The target was a glyoxalase/fosfomycin resistance/dioxygenase domain-containing protein.

Target sequence: MEHKAISIRPFIGAKDFELSRSFYRDLGFEETILSHNMSVFKTDGLSFYLQDAYVKDWIDNTMIFLEVDDVNRFWEELVALNLTANYQEAKLTPIREDYWGRECFLHDPSGILWHFGEFFKS

Starting minibinder: MRYNDPAYREALRLLRRGDIDGAARVYARYDARRIGFPDDNEVLRQYYEAFRRIFRRLYDRMR

Computed backbone of the complex, before any changes:
Amino acid sequence: MEHKAISIRPFIGAKDFELSRSFYRDLGFEETILSHNMSVFKTDGLSFYLQDAYVKDWIDNTMIFLEVDDVNRFWEELVALNLTANYQEAKLTPIREDYWGRECFLHDPSGILWHFGEFFKS
Amino acid sequence: MRYNDPAYREALRLLRRGDIDGAARVYARYDARRIGFPDDNEVLRQYYEAFRRIFRRLYDRMR
Repeated sequence: MEHKAISIRPFIGAKDFELSRSFYRDLGFEETILSHNMSVFKTDGLSFYLQDAYVKDWIDNTMIFLEVDDVNRFWEELVALNLTANYQEAKLTPIREDYWGRECFLHDPSGILWHFGEFFKS
Repeated sequence: MRYNDPAYREALRLLRRGDIDGAARVYARYDARRIGFPDDNEVLRQYYEAFRRIFRRLYDRMR
């Protein structure tokens, strides 16, 4: 029996749904509103659901790894968005190198942790 | 929900004088403190280099 998968879409929560919607639009995701308490956010074949649901322990343990082609450029673009001016609870942490590659980190306003990473060539 | 910080205003003041390095240092120190690494030299360096490039482009457009 052949198993076919088309896409994968994480569900992420929000402490303040409207603030999180604004945050992800500012990051450059395109929003499709599904209901008063759920949206889809998409960019270039990547997508996730944002839901108006907050359980602290679940959000504190939610992590997303987004592979990027050039983490140095991605880092500078994130800095240029000036997220500090609009999103007090968001945190952008500079690039760290590990044995597998390099990554920087973004906490959204609810505490969802994004890794933006680039693998070393093998 | 805008967050308006005096560090941003000071950086703009320095940038208008063409003190790009000064503006970048102010913002880098602010952001490093915000994320909990006020004395981490690598964090400060990466923020400083990013802001220096950003502010150079802004200054060149203002002239």

Nothing here was measured at the bench; every structure and binding effect is a computational prediction.

## Trial 1: D31F/Y47I

We begin with D31F/Y47I, which was predicted to weaken binding sharply against the starting design, our first baseline. On binder helix 2, D31 had hydrogen-bonded to target T84. On helix 3, Y47 had rested against target W75, V79 and P94 and hydrogen-bonded to the L92 backbone. Neither new side chain could make those bonds, a plausible reason why no reliable complex emerged.

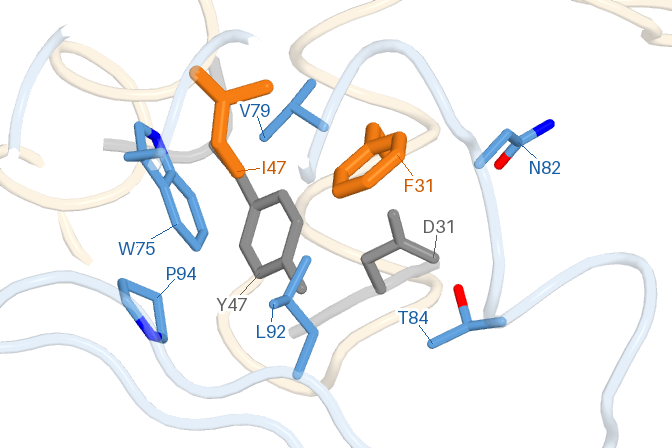
D31F/Y47I, with old side chains in gray, new ones in orange, and target residues including W75, V79, T84 and L92 in blue. These views use one predicted model apiece and draw its polar contacts as dashes; the description keeps to bonds found in a majority of the models.

## Trial 2: D31N

The single swap D31N was predicted to strengthen binding. Asparagine kept the hydrogen bond to target T84, and binder Y27 gained packing against target N82. Perhaps this spot preferred a small polar group without a charge. D31N entered the baseline.

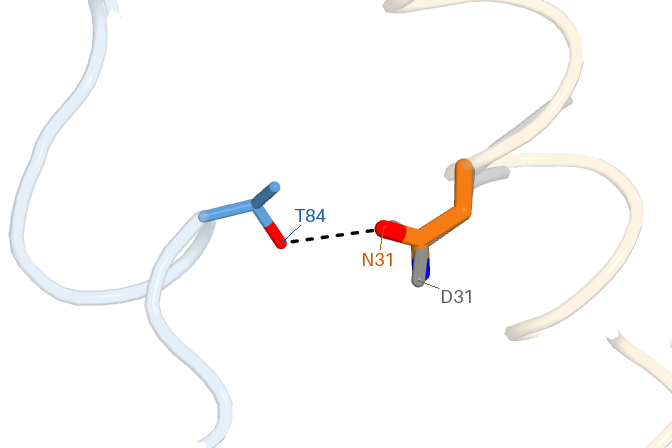
D31N beside target T84.

## Trial 3: N31W/R53W

With N31W/R53W, predicted binding weakened greatly, and the binder's placement became uncertain. Its N31 had bonded to target T84, while R53 on helix 3 had formed a salt bridge with target E76. Crowding at the first site or lost charge at the second could account for this.

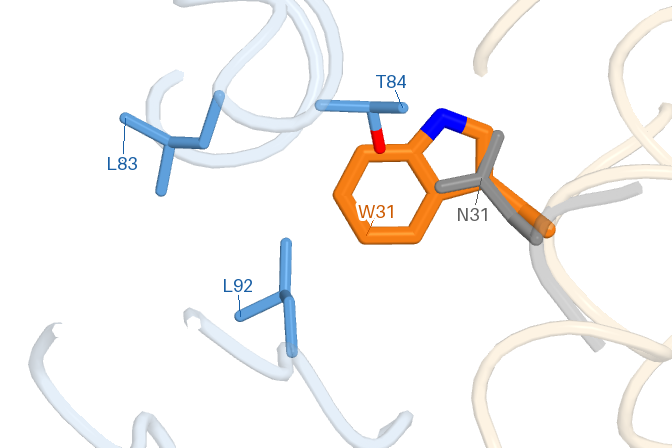
N31W with target L83, T84 and L92.

## Trial 4: F51Q

Next came F51Q, predicted to weaken binding severely. The phenylalanine on binder helix 3 had leaned on target V79; with glutamine, no dependable binding arrangement appeared. Since this swap came alone, we can infer that a polar amide was a poor substitute for a ring beside that hydrophobic valine.

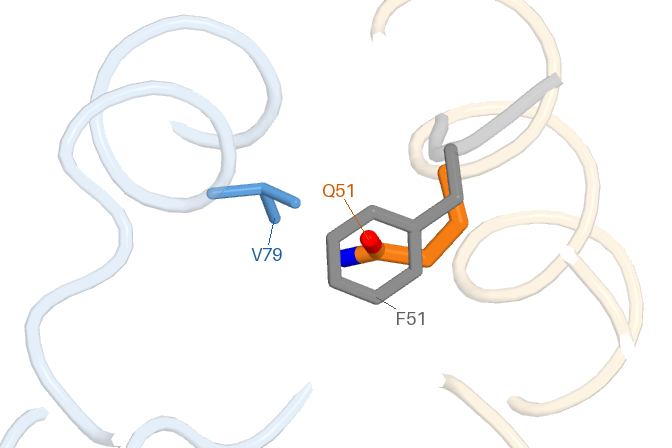
F51Q laid onto the earlier pose, beside target V79.

## Trial 5: I35R

I35R was predicted to weaken binding by a wide margin. From binder helix 2, I35 had lain along the target strand at K91, L92 and T93. The arginine variant could not be placed reliably, possibly because it brought a long, positive side chain near the positive K91.

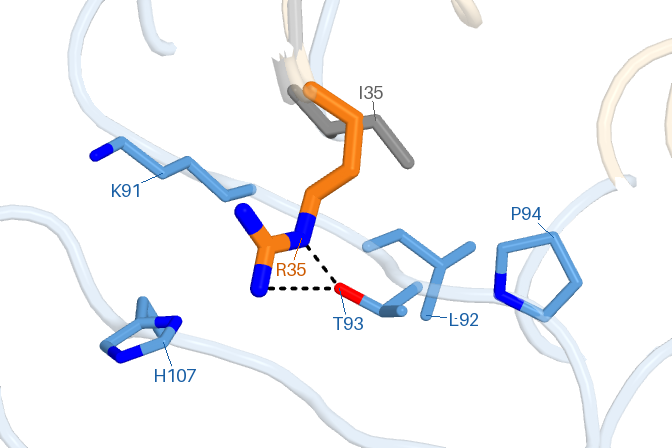
I35R with target K91, L92, T93, P94 and H107.

## Trial 6: Y3N/L12M

Together, Y3N/L12M were predicted to strengthen binding. In the binder's opening loop, Y3 had rested on target Q88, whereas N3 only grazed target A85. Position 12, on binder helix 1, had no lasting target contact before or after. The contacts left the gain unexplained, and both swaps joined D31N in the baseline.

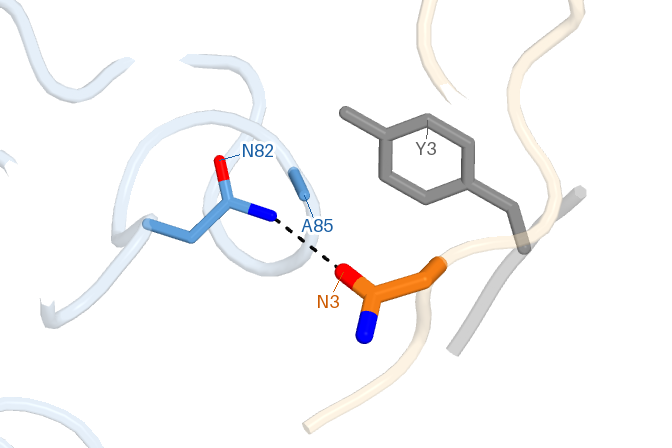
Y3N near target N82 and A85, with the old binder laid onto the new pose.

## Trial 7: V43A/F51W

For V43A/F51W, both on binder helix 3, the prediction was much weaker binding. W51 kept target V79 and also reached N82, but A43 merely brushed target P94, where valine had packed. Binder I35 also lost its contact with target L92. The lost packing may have outweighed the larger ring's reach.

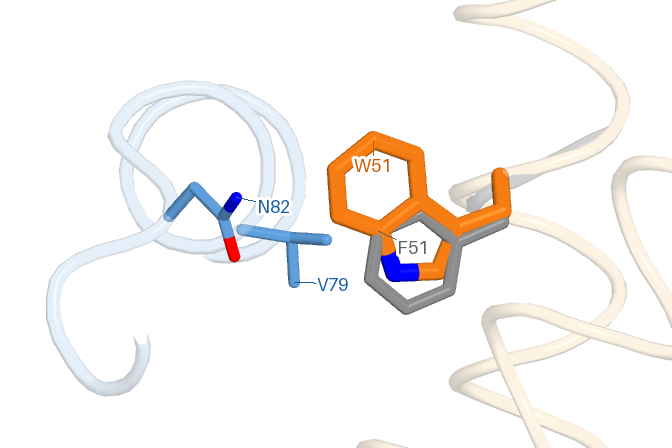
F51W beside target V79 and N82.

## Trial 8: E49Q/F51W

Now take E49Q/F51W, which was predicted to weaken binding greatly. Binder F51 had met target V79, while nearby E49 had made no consistent target contact. The variant had no trustworthy docked position, so contacts could not tell us whether the lost charge, the larger ring or their combination mattered.

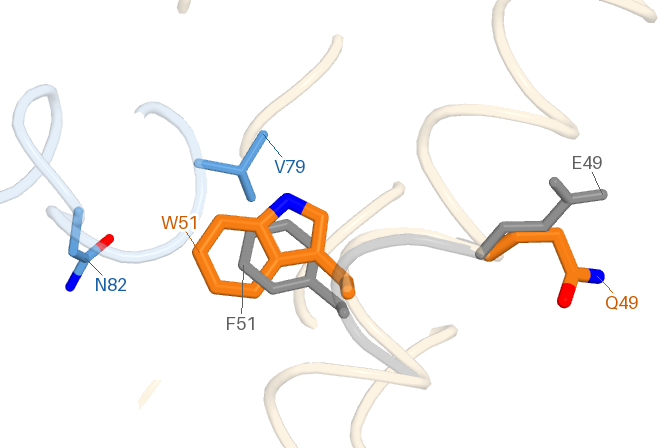
E49Q/F51W laid onto the earlier pose, with target V79 and N82.

## Trial 9: Y8M/Y47F

Predicted binding weakened steeply with Y8M/Y47F. Position 8, on binder helix 1, skimmed target N82 either way. Binder F47 still met target W75 and P94, but lost V79 and lacked the hydroxyl that had bonded to the L92 backbone. Binder Y27 and I35 also lost packing against target N82 and L92, respectively. That hydroxyl may have helped align the interface, though its removal was not tested alone.

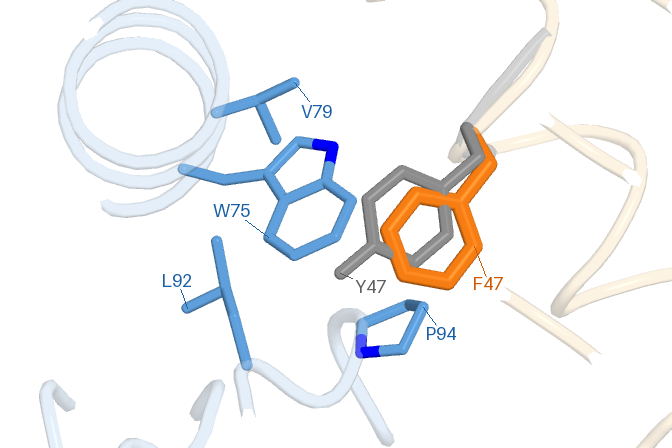
Y47F among target W75, V79, L92 and P94.

## Trial 10: N31F/Q46A

N31F/Q46A was predicted to weaken binding drastically. Binder F31 touched target T84 without the former hydrogen bond. On helix 3, Q46 had contacted target W75, P94 and I95 and bonded to the I95 backbone; alanine retained only P94. Binder Y27 also let go of target N82, and binder R34 stopped packing against T84. Nonpolar contact apparently could not replace this network.

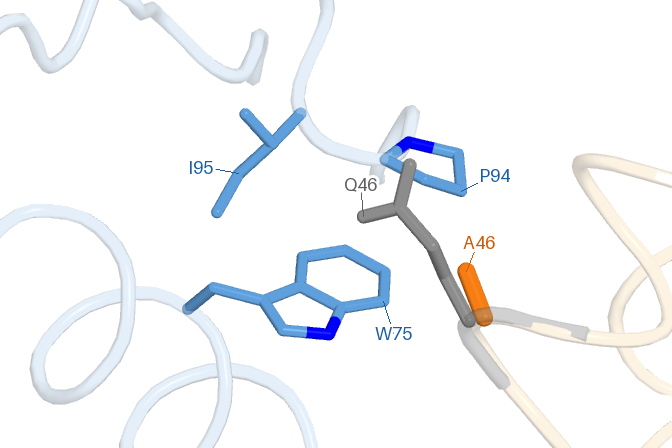
Q46A with target W75, P94 and I95.

## Trial 11: N31D/Y47F

The pair N31D/Y47F was predicted to weaken binding heavily, and left no reliable complex. It restored the charge beside target T84 and removed the hydroxyl that had reached the target's L92 backbone. Trials 2 and 9 suggested that both changes could have contributed.

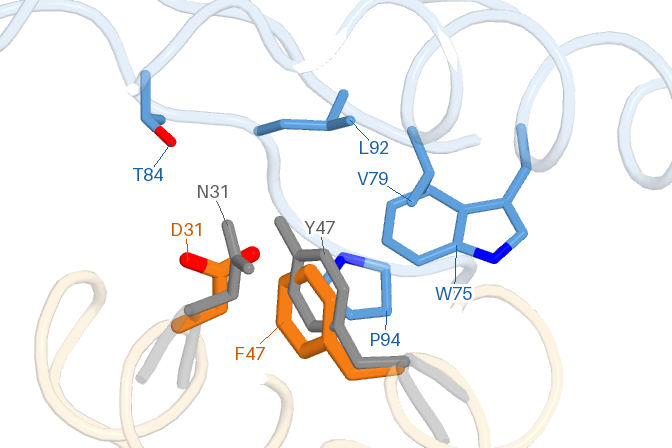
N31D/Y47F with target W75, V79, T84, L92 and P94.

## Trial 12: A50M/I54H

Far weaker binding was predicted for A50M/I54H. On binder helix 3, A50 had sat against target V79, and I54 against target E76, V79 and A80. The variant's position was unresolved. Longer methionine or more polar histidine may have spoiled the close fit between the binder and target helices.

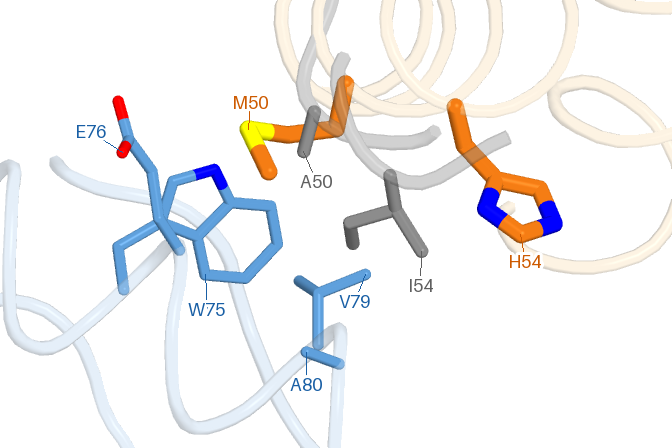
A50M/I54H facing target W75, E76, V79 and A80.

## Trial 13: D5N/F51W

Then came D5N/F51W, predicted to strengthen binding. In the binder's opening loop, N5 gave up aspartate's glancing contact with target A85. Binder W51 kept target V79 and added N82. It is tempting to credit the larger ring, but remember that F51W accompanied large predicted losses in trials 7 and 8. Its partner swap evidently mattered, and neither was tested alone. Both entered the baseline.

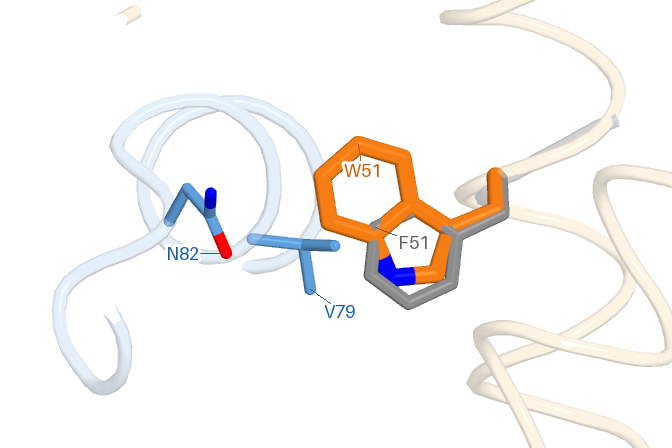
F51W with target V79 and N82.

## Trial 14: R34Y/I35D

On binder helix 2, R34Y/I35D was predicted to weaken binding sharply. R34 had bonded to the backbone of target T84 and Q88; tyrosine packed against both but bonded only to Q88. Binder D35 kept target K91 and L92 and gained a bond to the L92 backbone, yet lost T93. The lost contacts, or the cost of burying a charge, may have outweighed that new bond.

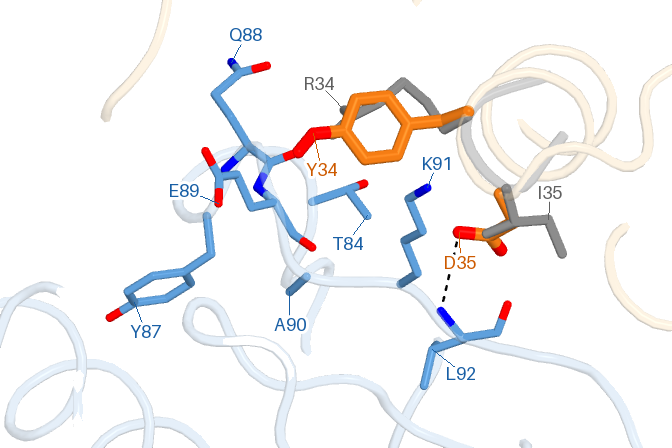
R34Y/I35D with target residues including T84, Q88, K91 and L92.

## Trial 15: Y27L/I35H

Binding was predicted to weaken with Y27L/I35H. On binder helix 2, L27 lost tyrosine's hydrogen bond and packing with target N82. Binder H35 bonded to the target's L92 backbone but packed only against K91. New contacts from binder N5 to target A85, and from binder W51 to target A80, apparently did not make up the difference.

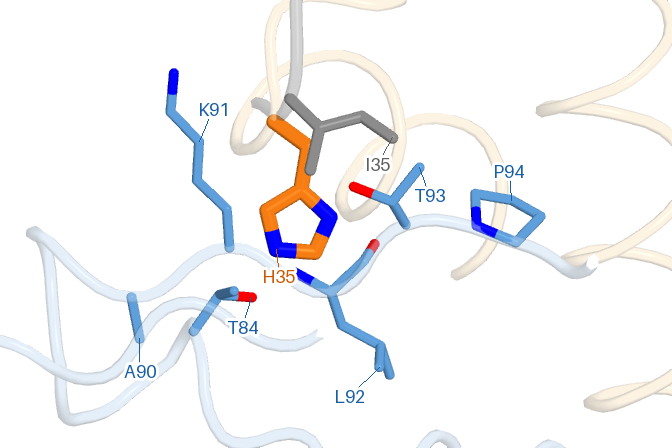
I35H with target residues including K91, L92 and T93.

## Trial 16: Q46E/R53V

Q46E/R53V was predicted to weaken binding severely, with no dependable placement of the binder. Its Q46 had bonded to the target's I95 backbone, and its R53 had paired with target E76. Glutamate lacked the amide's hydrogen-bond donor and valine could form no salt bridge, so either loss might have been responsible.

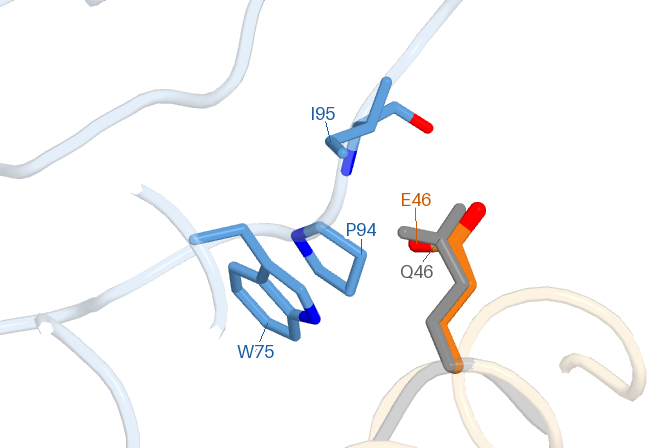
Q46E laid onto the earlier pose, with target W75, P94 and I95.

## What the predictions favored

The best design came from trial 13. It carried Y3N/D5N/L12M/D31N/F51W and was predicted to bind far more strongly than the start.

Final minibinder: MRNNNPAYREAMRLLRRGDIDGAARVYARYNARRIGFPDDNEVLRQYYEAWRRIFRRLYDRMR

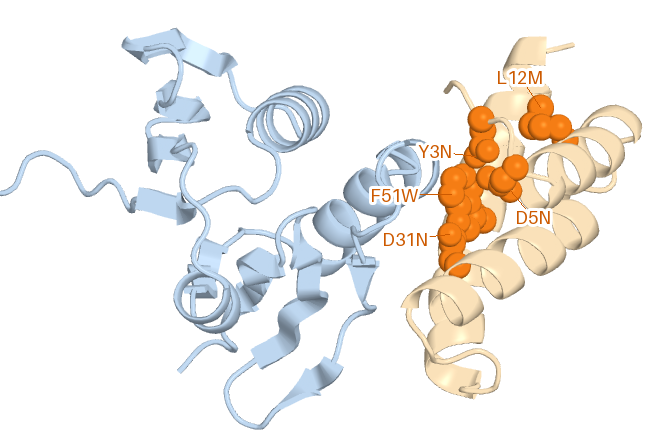
The final complex, with the target in pale blue, the binder in pale orange and side chains changed from the start as orange spheres.

So what should we take away? On binder helix 3, the predictions favored Q46 and Y47, which combined packing around target W75 and P94 with hydrogen bonds to the target backbone. Around them sat nonpolar binder residues: V43 against target P94, and small A50, an aromatic ring at 51 and branched I54 against target V79. Binder R53 and R57 supplied positive charge opposite target E76.

On helix 2, they favored Y27 at target N82, R34 at the backbone of target T84 and Q88, and hydrophobic I35 along the target strand. Neutral asparagine was preferred to aspartate at binder position 31, although its T84 bond was not among the final design's contacts.

The clearest things to avoid, each tested alone, were glutamine at binder position 51 and arginine at 35. Paired swaps argued less directly against bulky rings at 31, polar replacements at 35, extra bulk at 50 and 54, shrinking 43, and giving up the hydrogen bonds of 27, 34, 46 and 47 or the charge at 53.